# Designing a nanobody against a glutathione peroxidase

The target is a glutathione peroxidase from Oxalobacteraceae, possibly a single domain of it: MNDTQNRPPFPDRLSVDPRSPYYNAAIFEHDVGIKLNDKERFEVEEYCISEGWIKVPAGKALDRKGNPLMTKVKGTVEPFYR

The starting nanobody, numbered sequentially along its chain, is: EVQLQASGGGFVQPGGSLRLSCAASGATGPVLAMGWFRQAPGKEREFVSAIRAGIANKHYYADSVKGRFTISRDNSKNTVYLQMNSLRAEDTATYYCAWSTHRSAFYDFAYWGQGTQVTVSS

Folding the sequences together gives this model.
């Protein structure tokens, strides 16, 4: 057992998809929150701080393979540990 | 073919704790929500708890379990847990886990596991 909270610094870009190059399992061992323009957002599948967006499902819409269609919502992104 | 494996049920005394686990295998896309439902004899199946997956997960609880049950997820394994504390006789039921890939966590779970029995009695 780690005797301290091993909370890695948040990367510029992070994805929930384990096959993404932006996946980071160590961060997901913790309870993570995301703010966009100082408002907390949920169901965030990816973010990028430098480009200023979060990627979220576009409602209930699906692509041709049955995956949720995703949309980018622009703004100031702030990840945080709870 | 998606398979859900629920485990962790058992017999406990009132005030006791149990931890249920539900693992999904054979999934072909991202898991958007996993949830727990329960059914006591002679009653309709009822919602217990759900987690909607993402970088920032969102947790849902039925009013009857808030403050006593905690849902959590192992993001690396498509596994969801239900920590049940301060158990009461009214929590006795078969607990079912369910999985959704494309819909609301509450009403459109497409995949269901076999139940695990939780019995709370003195």

Every structure and binding effect described here comes from prediction, and none from measurement.

## Side chains of the three binding loops

What happens if the starting design, our first reference, takes L32N/I55T in CDR1 and CDR2? The pair is computed to be unfavorable. In the reference, binder L32 rests against target P68. Binder I55 sits among target L14, V16, F28, V32, I34, V44, E45, E46 and Y47, and its backbone forms a hydrogen bond with that of V44. The candidate has no reliable predicted pose. Both mutations trade hydrophobic surface for a polar group, which plausibly hurts most in the greasy pocket around I55, but their effects cannot be separated.

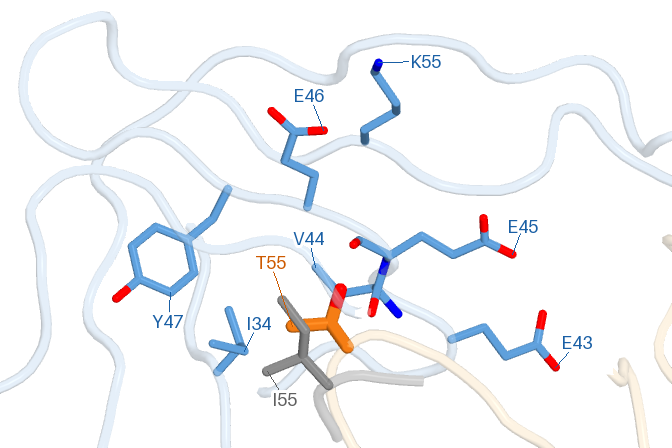
I55T laid onto the reference pose near target I34 and V44 to Y47, with the old side chain gray, the new one orange and target residues blue. The close-ups each come from a single predicted structure, whose polar contacts are dashed; the description keeps to bonds found in a majority of the models.

How does R103Y, in CDR3, fare? It too is computed to be unfavorable. Binder R103 only grazes target K60 in this reference, and with tyrosine the complex cannot be placed with confidence. So slight a contact does not explain the loss.

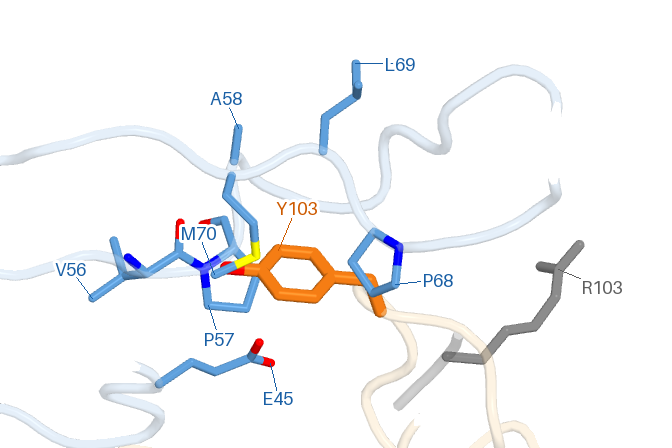
R103Y laid onto the reference pose, with target E45, P57, P68 and M70.

What about G54F, in CDR2? The computed effect is unfavorable. Binder G54 lies lightly against target V16 and V44, and the phenylalanine candidate finds no dependable binding mode. Glycine takes little room and allows backbone angles that other residues resist, so a large ring may crowd the site or distort the loop.

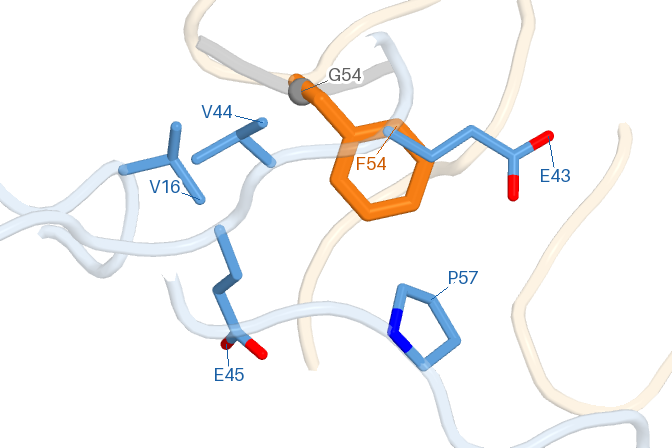
G54F beside target V16, E43, V44 and E45.

Does R52K/H102T, in CDR2 and CDR3, change anything? It is computed to be about neutral, and the reference stays. Lysine at binder position 52 keeps the contact and salt bridge that arginine makes with target E43, as expected when one long cation replaces another. Binder H102 touches target L62 and G66 and forms a hydrogen bond to the G66 backbone, whereas T102 holds no lasting contact. The binder's framework residue N75 also stops leaning on target F28. These lost contacts seem to count for little in this pose.

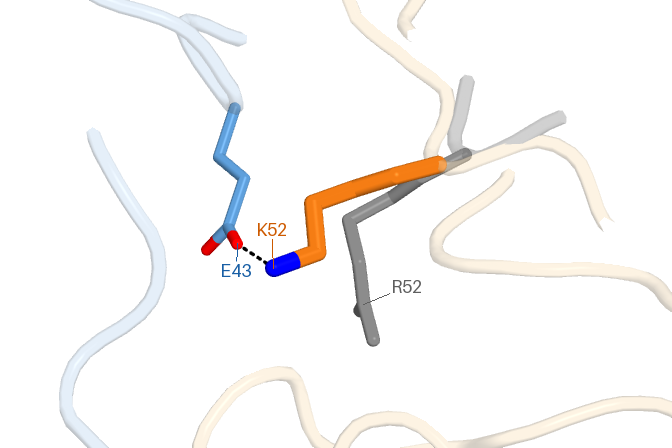
R52K next to target E43.

## The CDR2 tip and neighboring CDR1

What does I55L do by itself? This swap of one isomer for another is computed to be unfavorable. The many contacts of binder I55, from target L14 to Y47, give way to an uncertain pose. Leucine is as large and about as hydrophobic as isoleucine, but it branches one carbon farther from the backbone. The likely lesson is that this pocket selects for shape as well as greasiness.

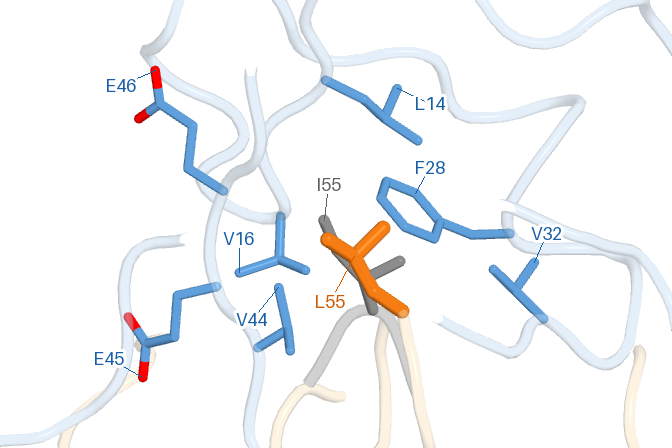
I55L among target L14, V16, F28, V32 and V44 to E46.

Where does P30N/N57F, in CDR1 and CDR2, take the design? In a direction computed to be unfavorable. Binder P30 has no persistent partner in the reference, binder N57 just brushes target F42, and the candidate does not settle into a credible complex. Removing proline could loosen CDR1, or phenylalanine could crowd CDR2, but the contacts do not decide between them.

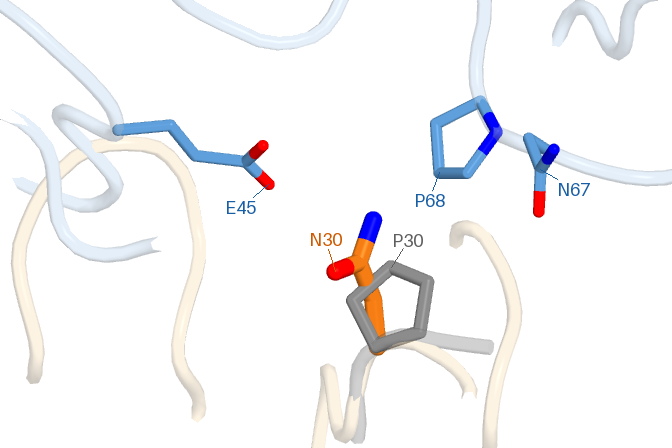
P30N laid onto the reference pose near target E45, N67 and P68.

Suppose the neighboring mutations G54S/I55T are made together? The combination is computed to be unfavorable, and its pose is unresolved. Serine adds a side chain where binder G54 skims target V16 and V44. Threonine keeps the branching of I55 close to the backbone, but it is shorter and brings a hydroxyl to a largely nonpolar pocket. Either could be responsible, since neither is tested alone.

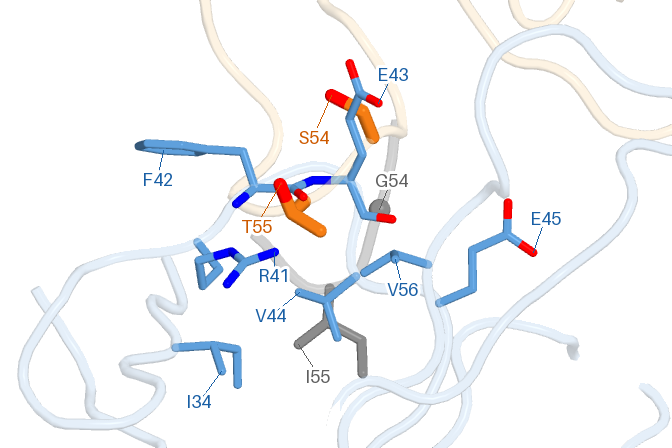
G54S/I55T laid onto the reference pose, with target I34 and R41 to E45.

And A56M/N57V, just along the same loop? The result is computed to be unfavorable. Binder A56 fits against target G33 and F42, with N57 at the edge of F42, and after the mutations no trustworthy pose remains. A spot that suits a methyl group may be too shallow for methionine, although valine could contribute too.

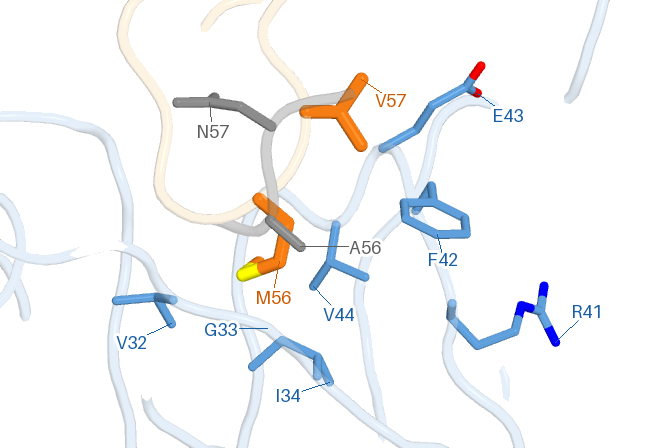
A56M/N57V near target V32, G33, I34 and F42.

What follows from L32R/N57S? This candidate is computed to be unfavorable. It replaces the binder leucine that meets target P68 with a long cation, and shortens the asparagine that grazes target F42. Its placement is too uncertain to show new contacts, and the modest old ones do not explain the outcome.

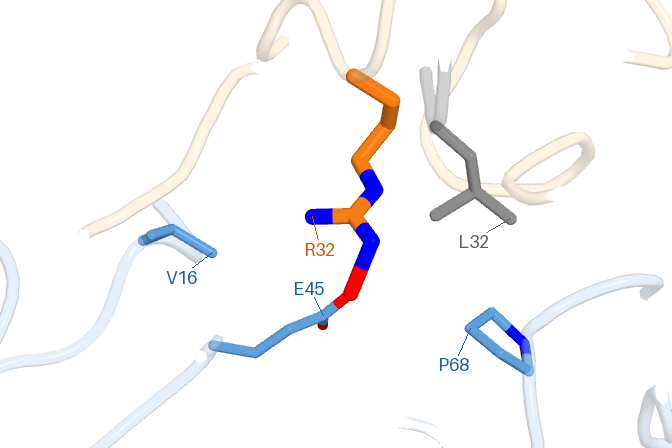
L32R with target V16, E45 and P68.

How does the design respond to I55Y? The response is computed to be unfavorable, with no convincing pose. Tyrosine brings a broad, rigid ring and a hydroxyl to the space that binder I55 fills among target L14, V16, V32, I34 and V44. Taken with the leucine candidate, this suggests a pocket that matches isoleucine closely and gains nothing from extra bulk.

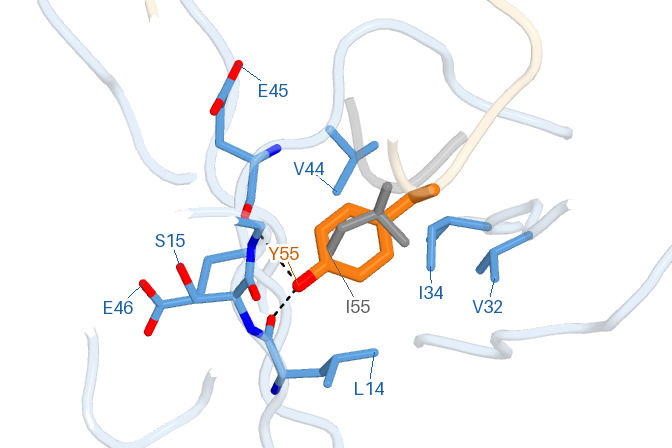
I55Y surrounded by target L14, V16, V32, I34 and V44.

## Around the target's E43–E45 stretch

What is the effect of L32R/K58R, in CDR1 and CDR2? It is computed to be favorable, and this candidate becomes the reference. Binder R32 exchanges leucine's contact with target P68 for a salt bridge to target E45. Binder R58 keeps lysine's contact with target F42 and also reaches E43. That glutamate gains two hydrogen bonds as well, one between its backbone and that of binder A56, and one from binder Y60.

Arginine's long reach and flat, charged tip suit such an acidic patch, which may explain the gain. The credit belongs to the pair, however, since L32R is also part of the unfavorable candidate with N57S.

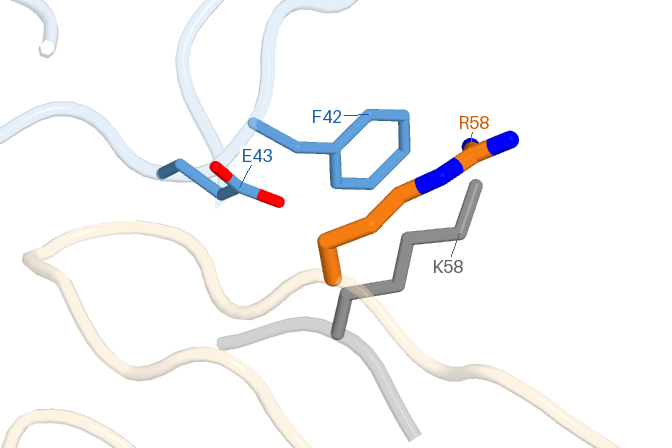
K58R beside target F42 and E43.

What does G29F, in CDR1, do to this new reference? It is computed to be strongly unfavorable. Binder G29 makes only glancing contact with target P18, and phenylalanine leaves the complex without a well-defined pose. As at position 54, glycine may matter for the room it leaves or the loop shape it allows, which a faint contact would not reveal.

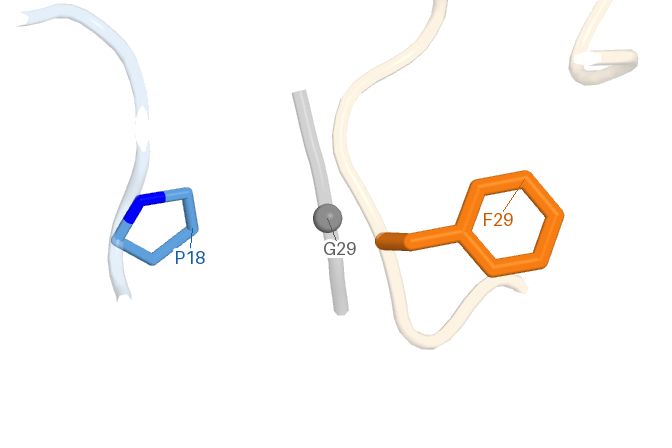
G29F next to target P18.

How about I55M/F106Y, in CDR2 and CDR3? Together they are computed to be unfavorable. Binder M55 keeps all of isoleucine's neighbors and the backbone hydrogen bond to target V44. Binder Y106 adds a hydrogen bond to target E45 and a contact with P68, where phenylalanine has no regular partner. Yet the pose shifts, separating binder A56 from target G33 and binder R103 from target P57. Flexible methionine may fill the pocket less snugly, or tyrosine may pull the binder out of position. New contacts alone do not guarantee a better prediction.

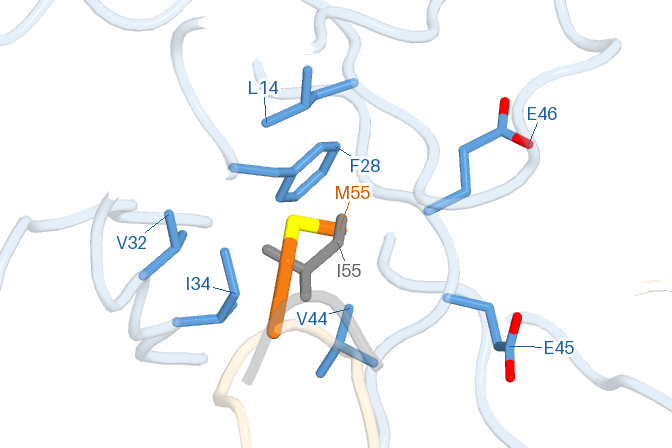
I55M among target L14, F28, V32, I34 and V44.

What comes of G54K/I55L? The candidate is computed to be strongly unfavorable, and no reliable pose emerges. Binder G54 now skims target V16, E43 and V44. Lysine might seem a match for the nearby glutamate, but it needs space and gives up glycine's backbone freedom. I55L is unfavorable alone in the starting design, so lysine's share of the loss is uncertain.

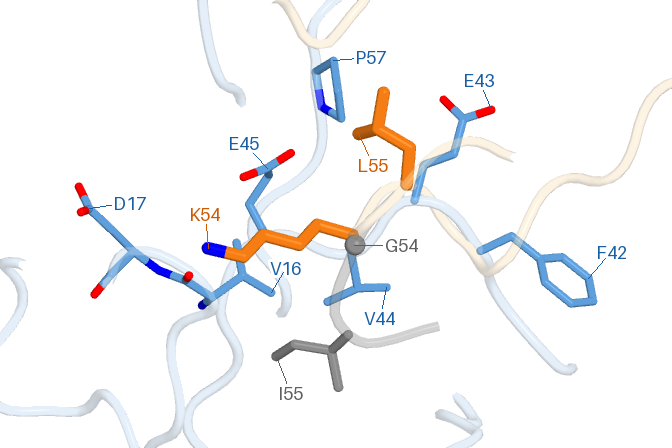
G54K/I55L laid onto the reference pose near target V16, D17 and F42 to E45.

What if R103Y is made again, now in the reference carrying L32R/K58R? Here it is computed to be strongly favorable, and it is carried forward. In this background, binder R103 forms salt bridges with target E43 and E45 and lies against P57 and P68. Y103 touches all four residues and replaces the salt bridges with a hydrogen bond to E45. The pose shifts, so that binder R32 gains a hydrogen bond to target N67 and binder T101 gains one to the G66 backbone. Target E43 loses its packing with binder R52 and R58 and its backbone bond with A56.

A ring suits the nonpolar faces of prolines, while the hydroxyl can still serve a glutamate. Why, then, the opposite outcome earlier? In the starting design position 103 hardly reaches the target, so tyrosine probably pays off only once L32R/K58R has brought it to this patch.

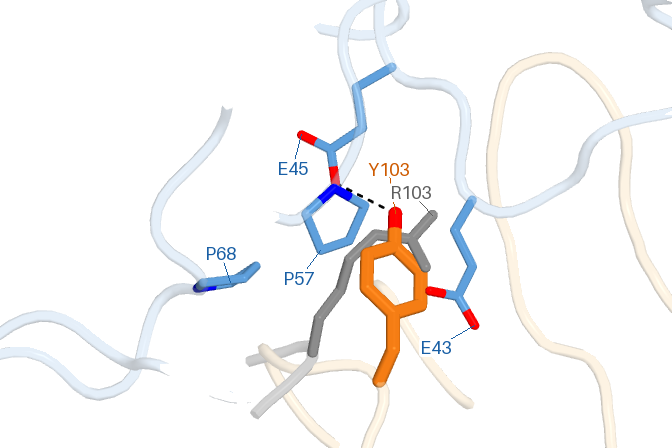
R103Y against target E43, E45, P57 and P68.

## The edges of CDR2 and CDR3

Does A56G/N57S move the prediction? The pair is computed to make essentially no difference and is not kept. Without alanine's methyl group, binder position 56 goes from firm contact with target G33 and F42 to a light touch on them and V32. Binder N57 brushes target V32, F42 and R82, and S57 brushes only V32 and R82. Elsewhere, binder T28 gains a contact with target K65 and a hydrogen bond to N67, and binder N75 bonds to the target V16 backbone, while Y103 slips off target P68. Gains and losses appear to cancel.

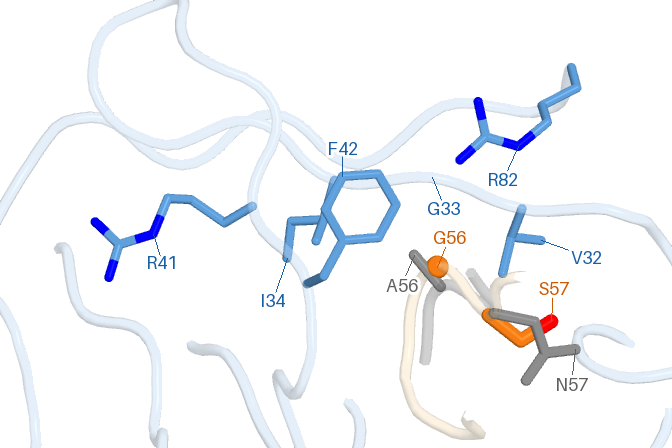
A56G/N57S with target V32, G33, F42 and R82.

And N57S without its partner? The single mutation is computed to be favorable and joins the reference. Serine only grazes target D31 and V32. Binder N75 again gains its hydrogen bond to the target V16 backbone, while binder I55 loses target Y47 and binder Y103 loses P68. Serine makes no strong contact itself, so its smaller size may simply let the loop settle, at least in this background. Comparison with the previous candidate suggests that A56G cancels the benefit and that the alanine is worth keeping.

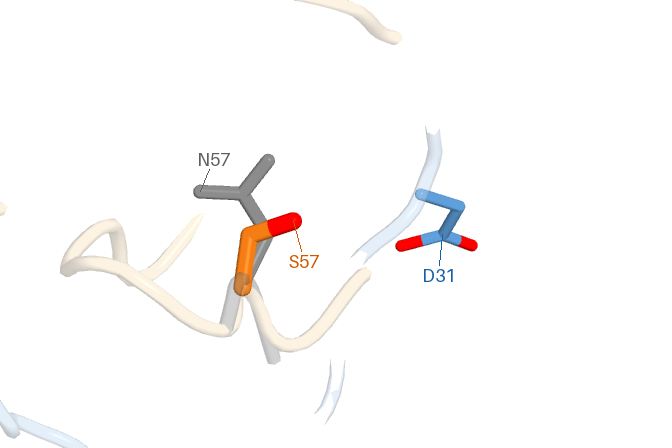
N57S near target D31.

What does T101V/S104D do in CDR3? This pair is computed to be favorable and is adopted. Binder V101 gives up threonine's hydrogen bond to the target G66 backbone and rests lightly near L62, G66 and P68. Binder S104 has no consistent partner, whereas D104 forms a salt bridge with target K60. Binder H102 also comes against K60, and binder T28 gains a backbone hydrogen bond with target N67. The new charge pair is an appealing explanation, but neither mutation is isolated.

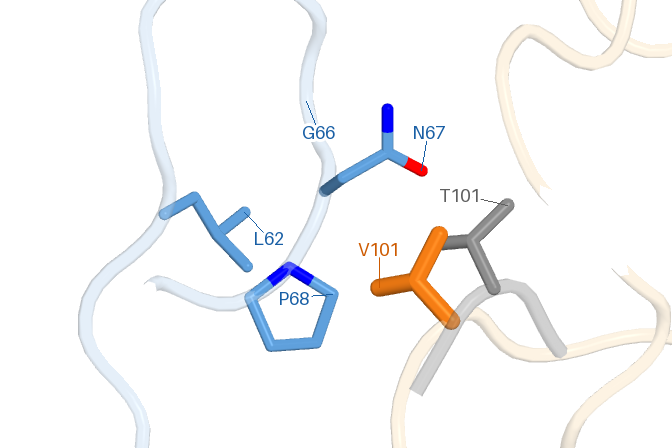
T101V beside target L62, G66, N67 and P68.

## What the target asks of a binder

The best design carries L32R/N57S/K58R/T101V/R103Y/S104D. It is computed to be far more favorable than the start, and its interface is predicted with confidence.

Its sequence is: EVQLQASGGGFVQPGGSLRLSCAASGATGPVRAMGWFRQAPGKEREFVSAIRAGIASRHYYADSVKGRFTISRDNSKNTVYLQMNSLRAEDTATYYCAWSVHYDAFYDFAYWGQGTQVTVSS

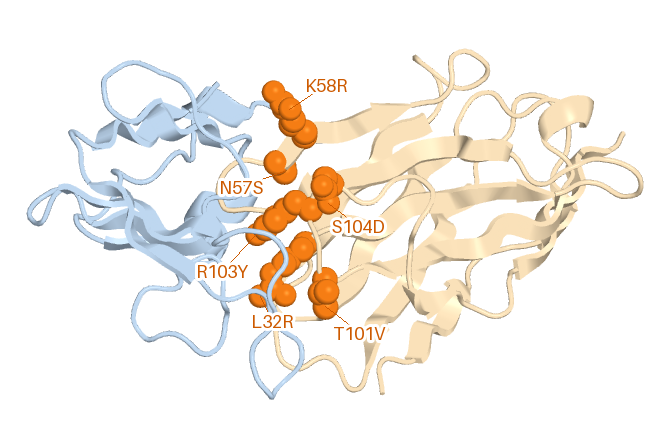
The final complex, with the target pale blue, the binder pale orange and the side chains that differ from the start as orange spheres.

The predictions favor a hydrophobic anchor at the tip of CDR2. Binder I55 nestles among target L14, V16, F28, I34 and V44 to E46, with a backbone hydrogen bond to V44, and every candidate that replaces it is unfavorable. Small residues suit its surroundings: glycine at 54, alanine at 56 against target G33 and F42, and, in the later background, serine at 57.

Around the target's glutamates, the predictions favor arginine at binder position 32, paired with target E45 and touching N67 and P68, together with arginine at 58 against target F42. With those in place, tyrosine at 103 spans target E43, E45 and P57. Farther out, binder D104 complements target K60, and H102 lies against K60 and L62. Binder T28 adds hydrogen bonds to target R19, K65 and N67, while P30 and the framework residue N75 meet target V16.

The predictions argue against reshaping I55, putting bulk in place of binder G29 or G54, and crowding positions 56 and 57. They also caution against judging a mutation in one background only, since L32R, N57S and R103Y each appear in an unfavorable candidate and all belong to the best design.